Reading a nanobody interface on a Bet v I family protein

A lysine at the end of a strand brings a positive charge to a site rich in hydrophobic side chains. The site belongs to our target, a Bet v I/Major latex protein domain-containing protein, and the binder is a nanobody. All structures and binding effects described here are computed predictions, and none has been measured.

Target sequence: MAVFTFEDEITSTLPPAKLYNAMKDADSLTPKIIDDVKSVEIVEGNGGPGTIKKLTIVEDGETKFILHKVEAIDEANYAYNYSVVGGVALPPTAEKITFETKLVEGPNGGSIGKLSMEKPSLSCTRWRQ

Starting nanobody: QVQLVESGGALVQPGGSLRLSCAASGFTFSSSDMRWYRQAPGKEREWVAGIESGDGSTSYEDSVEGRFTISRDDARNTVYLQMNSLKPEDTAVYYCAAVRYGFFYGAREYWGQGTQVTVSS

Numbering is sequential along each chain, with no antibody scheme. Target residues are marked as such, and the rest belong to the nanobody, whose binding loops are CDR1, CDR2 and CDR3. Each step modifies the best design so far, called the reference, and is compared with it.

What does Tyr105Ile/Ala107Pro do in CDR3? It comes out far behind in the prediction. Tyr105 makes a backbone hydrogen bond to target His68, and Ala107 grazes hydrophobic residues including target Ile66 and Phe99. The variant cannot be placed reliably. Proline may distort the loop, but the two effects are not separated.

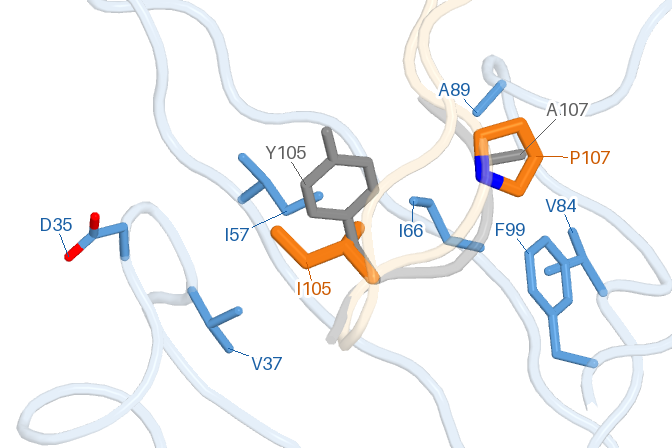
Tyr105Ile/Ala107Pro, with old side chains gray, new ones orange, and target residues including Ile57, Ile66 and Phe99 blue. These views use one predicted model apiece and draw its polar contacts as dashes; only those that persist from model to model count as bonds in the text.

How does Gly102Arg fare in the same loop? The calculation disfavors it. Like glycine, arginine only brushes target Tyr82 and Leu115. A few contacts appear elsewhere, but Glu109 loses its backbone hydrogen bond to target Lys64. The new charge seems to lack a partner.

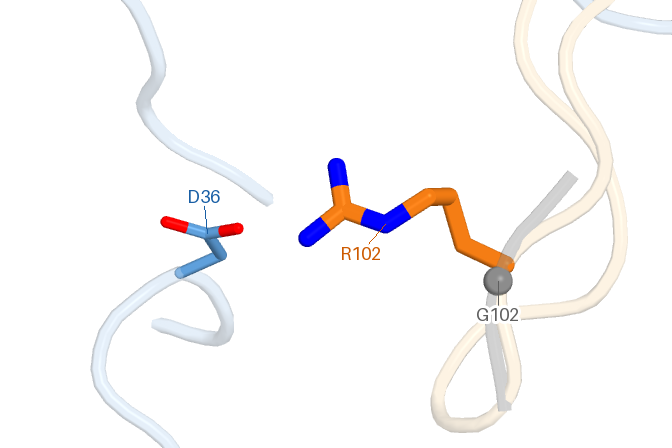
Gly102Arg, shown with target Asp36.

What follows from Phe103Ser/Gly106Phe in CDR3? By the model, binding is far less likely. Phe103 lies against a broad surface including target Ile10, Met23 and Leu115, and both original residues hydrogen-bond through their backbones to target Tyr82. No dependable arrangement remains, perhaps through lost packing, crowding at position 106, or both.

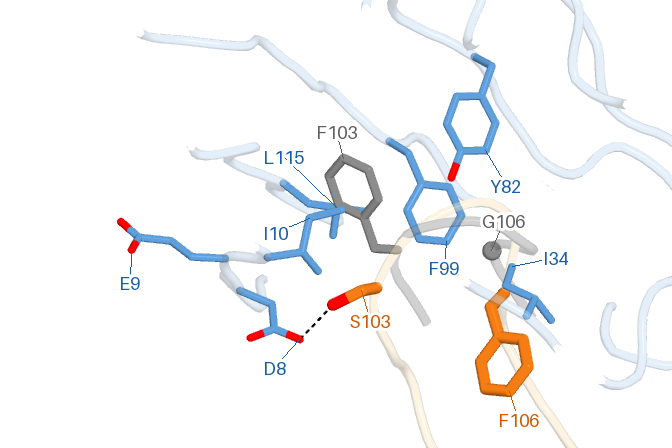
Phe103Ser/Gly106Phe among target Ile10, Tyr82, Phe99 and Leu115.

Does Glu109Gln in CDR3 make a difference? It comes out about level in the prediction and is not kept. Glutamate packs against target Val88 and Ala89 and hydrogen-bonds to target Lys64 and Ala89, while glutamine bonds to the backbone of target Val88. Gains and losses elsewhere may cancel, and the negative charge appears dispensable.

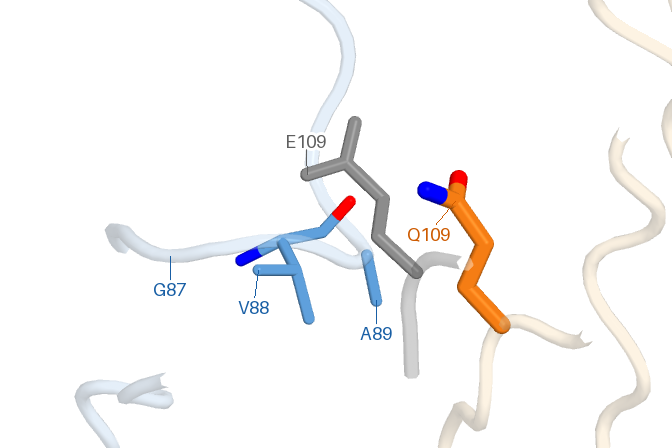
Glu109Gln beside target Gly87, Val88 and Ala89.

What about Ser59Tyr in CDR2? The calculation has no real preference, so serine stays. Tyrosine retains the packing against target Leu122 and adds a hydrogen bond to the backbone of target Pro120. Glu52 loses its own contact with target Leu122, possibly offsetting the gain.

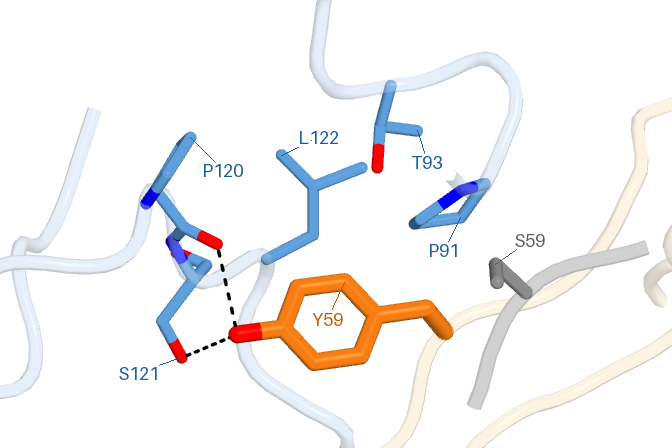
Ser59Tyr near target Pro120, Ser121 and Leu122.

How does Ser53Thr in CDR2 compare? It is about as likely to bind, by the model, and is set aside. The extra methyl group turns a glancing contact with target Phe4 into packing, apparently too little to matter.

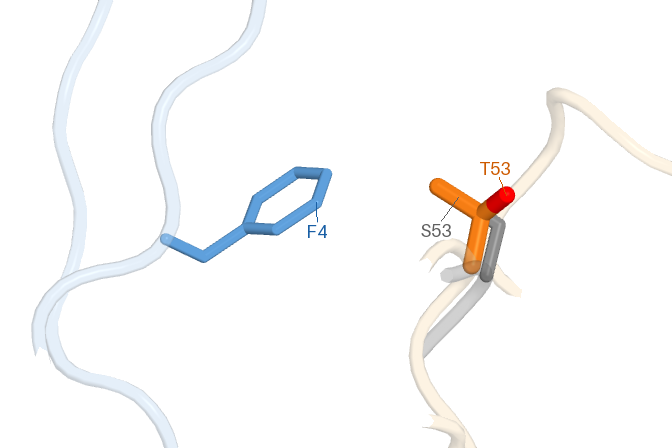
Ser53Thr next to target Phe4.

What happens with Asp33Arg in CDR1? The calculation strongly disfavors it. Asp33 forms a salt bridge with target Lys119, whereas the arginine variant finds no reliable placement. Reversing the charge probably replaces attraction with repulsion, besides adding bulk.

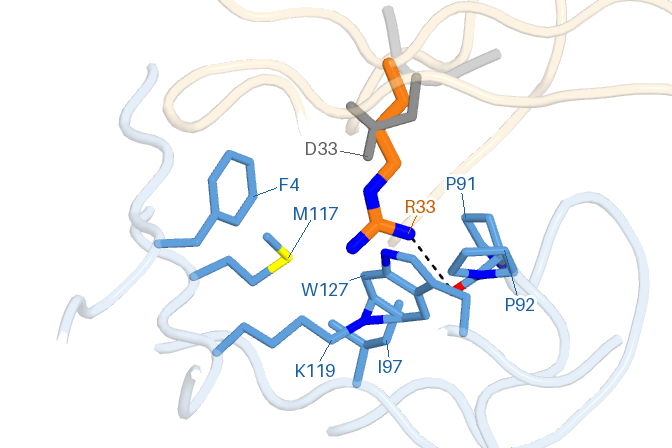
Asp33Arg with target Phe4, Met117 and Lys119.

Where does Ser53Ala in CDR2 land? It is roughly even in the prediction, leaving the reference unchanged. Alanine packs against target Phe4, which serine only skims. Asp55 gains a hydrogen bond to target Ser121, while Phe103 loses contact with target Leu103.

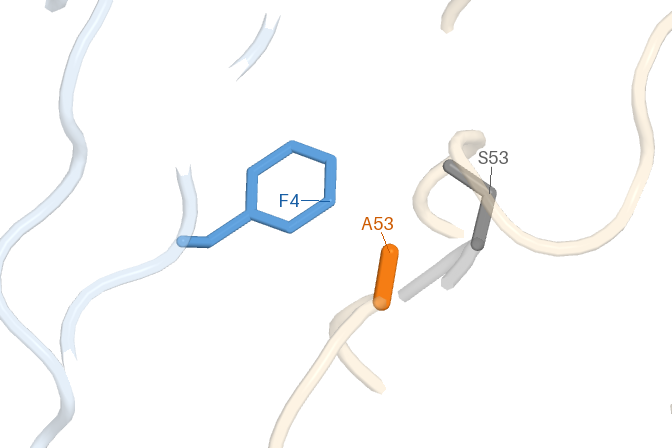
Ser53Ala beside target Phe4.

What does Ser57Asn bring to CDR2? It comes out ahead in the prediction and becomes the reference. Serine rests against target Leu122, while asparagine hydrogen-bonds to target Ser121 and packs against target Ser123. Glu52 also gains a hydrogen bond to target Ser121 and packing against target Phe4. The amide plausibly helps organize a small polar network.

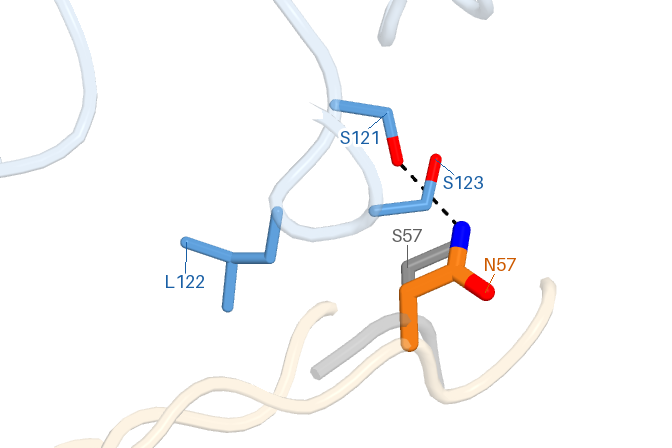
Ser57Asn alongside target Ser121, Leu122 and Ser123.

How does CDR3 respond to Val99Leu/Phe104Pro? The variant is less likely to bind, by the model. Leucine meets target Ala89 more fully than valine, but proline keeps only target Ile34 of phenylalanine's partners, losing target Ile10. The nanobody shifts, and Glu52 parts from target Phe4 and Ser121. Losing the ring or constraining the backbone could be responsible, though neither substitution is tested alone.

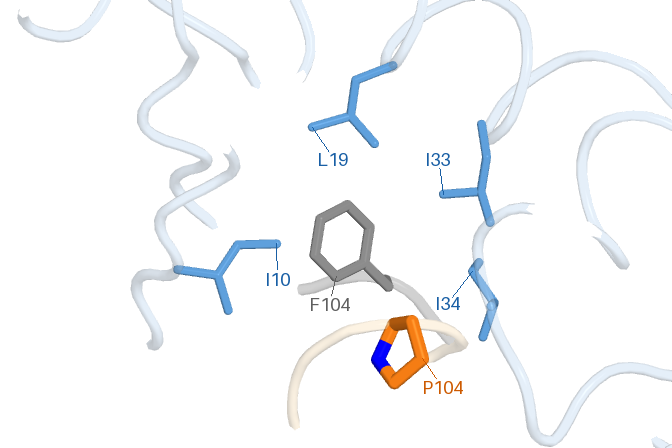
Phe104Pro with target Ile10, Leu19, Ile33 and Ile34.

What is the effect of Ala107Leu/Arg108Ile in CDR3? The pair falls far behind in the prediction. Leucine packs against target Leu90, Ile97 and Phe99, where alanine makes little contact. Isoleucine reaches target Ile66 but gives up arginine's salt bridge to target Asp36 and its packing against target Ile57. Arg35 also loses its hydrogen bond to the backbone of target Ala89. The added hydrophobic contact may not repay these polar losses.

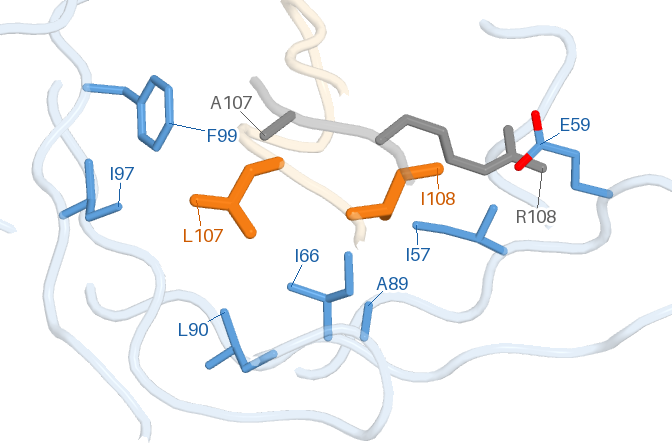
Ala107Leu/Arg108Ile among target Ile57, Ile66, Leu90, Ile97 and Phe99.

How does Ser53Ala fare on the present reference? It is strongly disfavored by the calculation. Both side chains merely graze target Phe4, yet Glu52 loses its salt bridge to target Lys119 and its hydrogen bond to target Ser121. The same substitution is neutral with Ser57, so Ser53 may help position Glu52 once Asn57 is present.

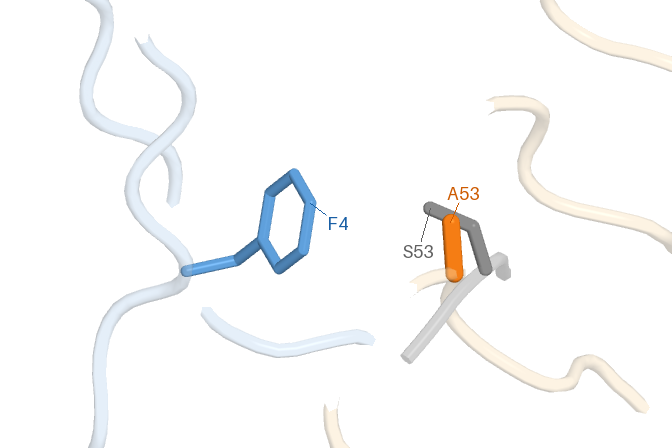
Ser53Ala, shown with target Phe4.

What comes of Gly102Ile in CDR3? By the model, it is much less likely to bind. Light contacts with target Phe6, Asp8 and Leu115 give way to a light one with target Phe99. The nanobody moves, separating Trp47 from target Pro92 and breaking the bond from Arg35 to target Ala89. With arginine also disfavored here, the loop may need glycine's small size or flexibility.

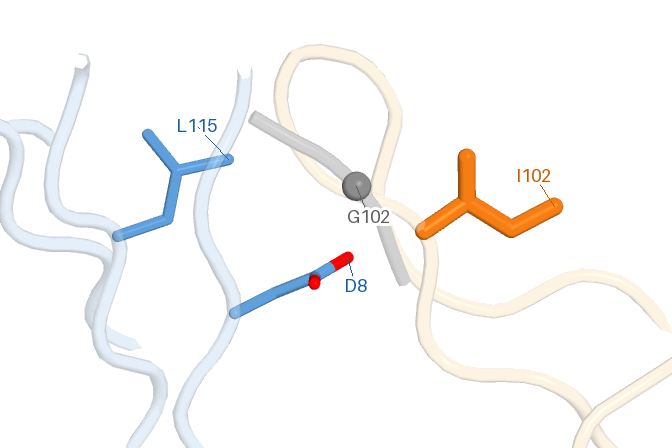
Gly102Ile near target Asp8 and Leu115.

And Glu109Leu, also in CDR3? The calculation favors it, and it is carried forward. In this reference, glutamate hardly reaches target Lys64, Val88 and Ala89. Leucine packs against the latter two and makes a backbone hydrogen bond to target Glu59, while Phe104 picks up target Leu19. A nonpolar side chain seems to suit this loop better than glutamate or glutamine.

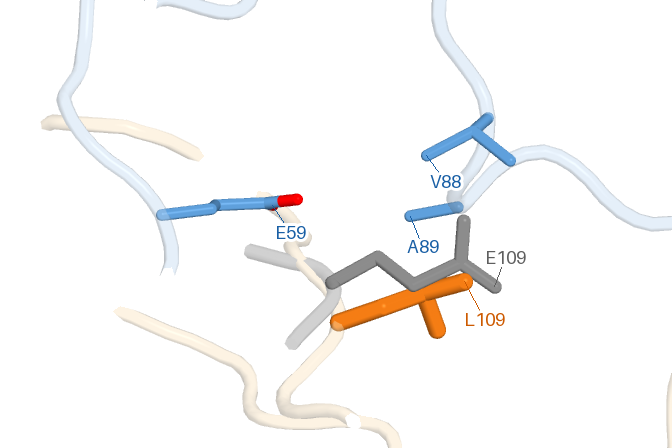
Glu109Leu beside target Glu59, Val88 and Ala89.

Where does Asn57Phe/Ser59Met in CDR2 stand? It comes out far behind in the prediction. Methionine keeps serine's contact with target Leu122, and phenylalanine packs against target Phe4, Cys124 and Arg126. However, the hydrogen bonds from Asn57 and Glu52 to target Ser121 both disappear, again suggesting that this network matters.

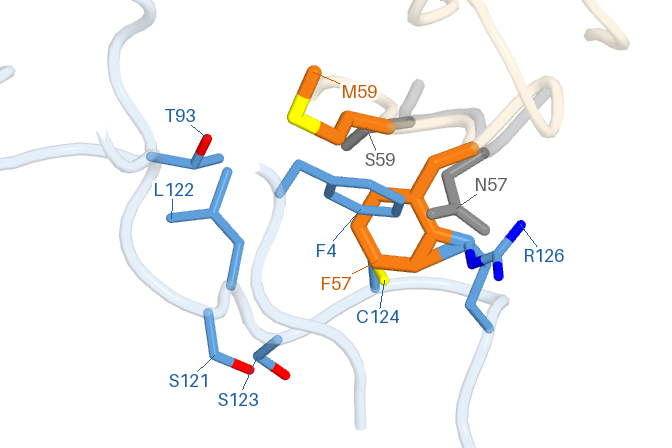
Asn57Phe/Ser59Met with target Phe4, Ser121, Leu122, Cys124 and Arg126.

What does Arg35Lys/Leu109Tyr do across CDR1 and CDR3? It makes binding far less likely, by the model. Arg35 bonds to the backbone of target Ala89 and lies against target Pro91, while Leu109 covers target Val88 and Ala89. The variant yields no trustworthy complex. Lysine's shorter reach or tyrosine's bulk could each upset the fit to this loop.

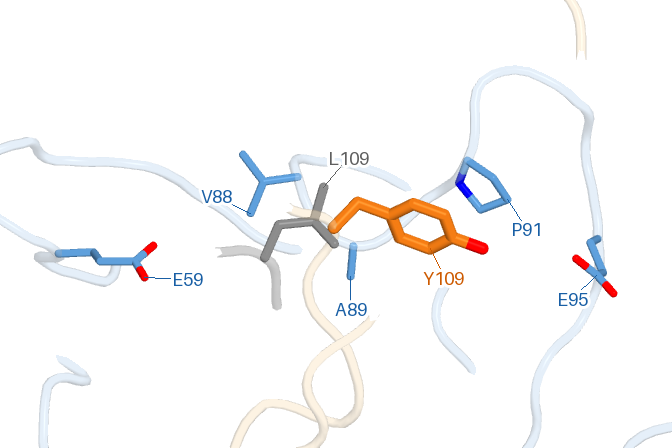
Leu109Tyr near target Val88, Ala89 and Pro91.

How does Ser31Lys/Tyr105Val in CDR1 and CDR3 compare? It comes out ahead in the prediction and becomes the reference. Ser31 has no steady contact, and lysine only brushes target Phe6. Valine keeps tyrosine's backbone hydrogen bond to target His68 and adds packing against target Leu55. Phe103 trades target Met23 for target Asp8 and Glu9, and Phe104 gains target Ile33. The smaller side chain may let CDR3 settle differently, but the credit belongs to the pair.

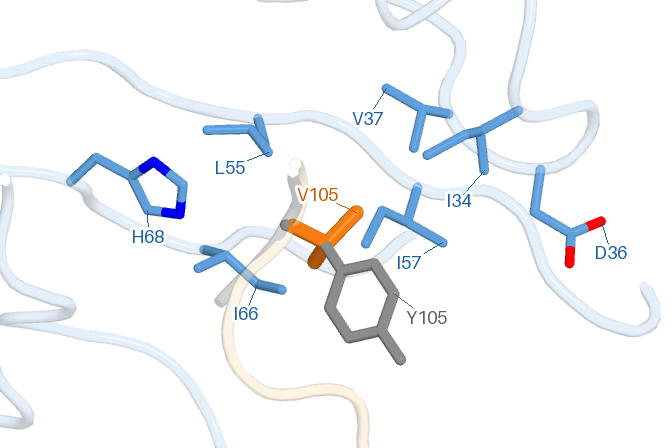
Tyr105Val among target Leu55, Ile57, Ile66 and His68.

The best design overall carries Ser31Lys/Ser57Asn/Tyr105Val/Glu109Leu. It comes out far ahead of the start in the prediction, with a confidently modelled interface.

Final nanobody: QVQLVESGGALVQPGGSLRLSCAASGFTFSKSDMRWYRQAPGKEREWVAGIESGDGNTSYEDSVEGRFTISRDDARNTVYLQMNSLKPEDTAVYYCAAVRYGFFVGARLYWGQGTQVTVSS

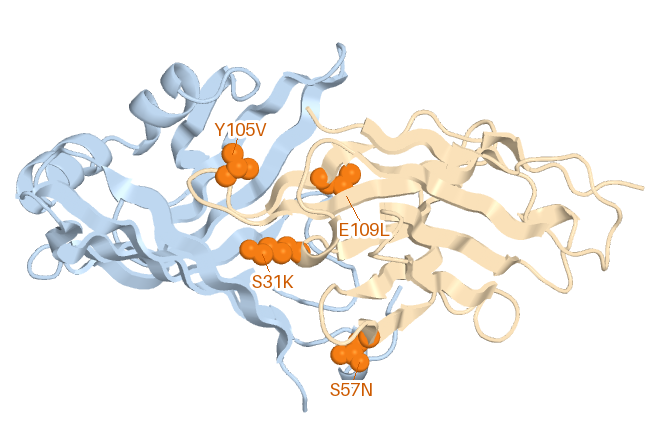
The whole final complex, with the target pale blue, the nanobody pale orange and the side chains that differ from the start as orange spheres.

Against this target, the predictions favor a largely hydrophobic CDR3. Aromatic Tyr101 and Phe103 cover the target's strands, and Phe104 meets target Ile33 and Ile34. Aliphatic Val105 lies against target Leu55, and Leu109 against target Val88 and Ala89. Framework Trp47 adds packing around target Pro91, Pro92 and Trp127.

They also favor matched polar partners around that core: acidic residues at 33 and 52 near target Lys119, Asn57 and Glu52 at target Ser121, Arg35 at the backbone of target Val88 and Ala89, and Arg108 at target Asp36 and Glu59. They disfavor bulk at 102, arginine at 33, and alanine at 53 alongside Asn57. Prolines in CDR3 and trades of polar bonds for extra packing also look best avoided, although that evidence comes only from paired substitutions.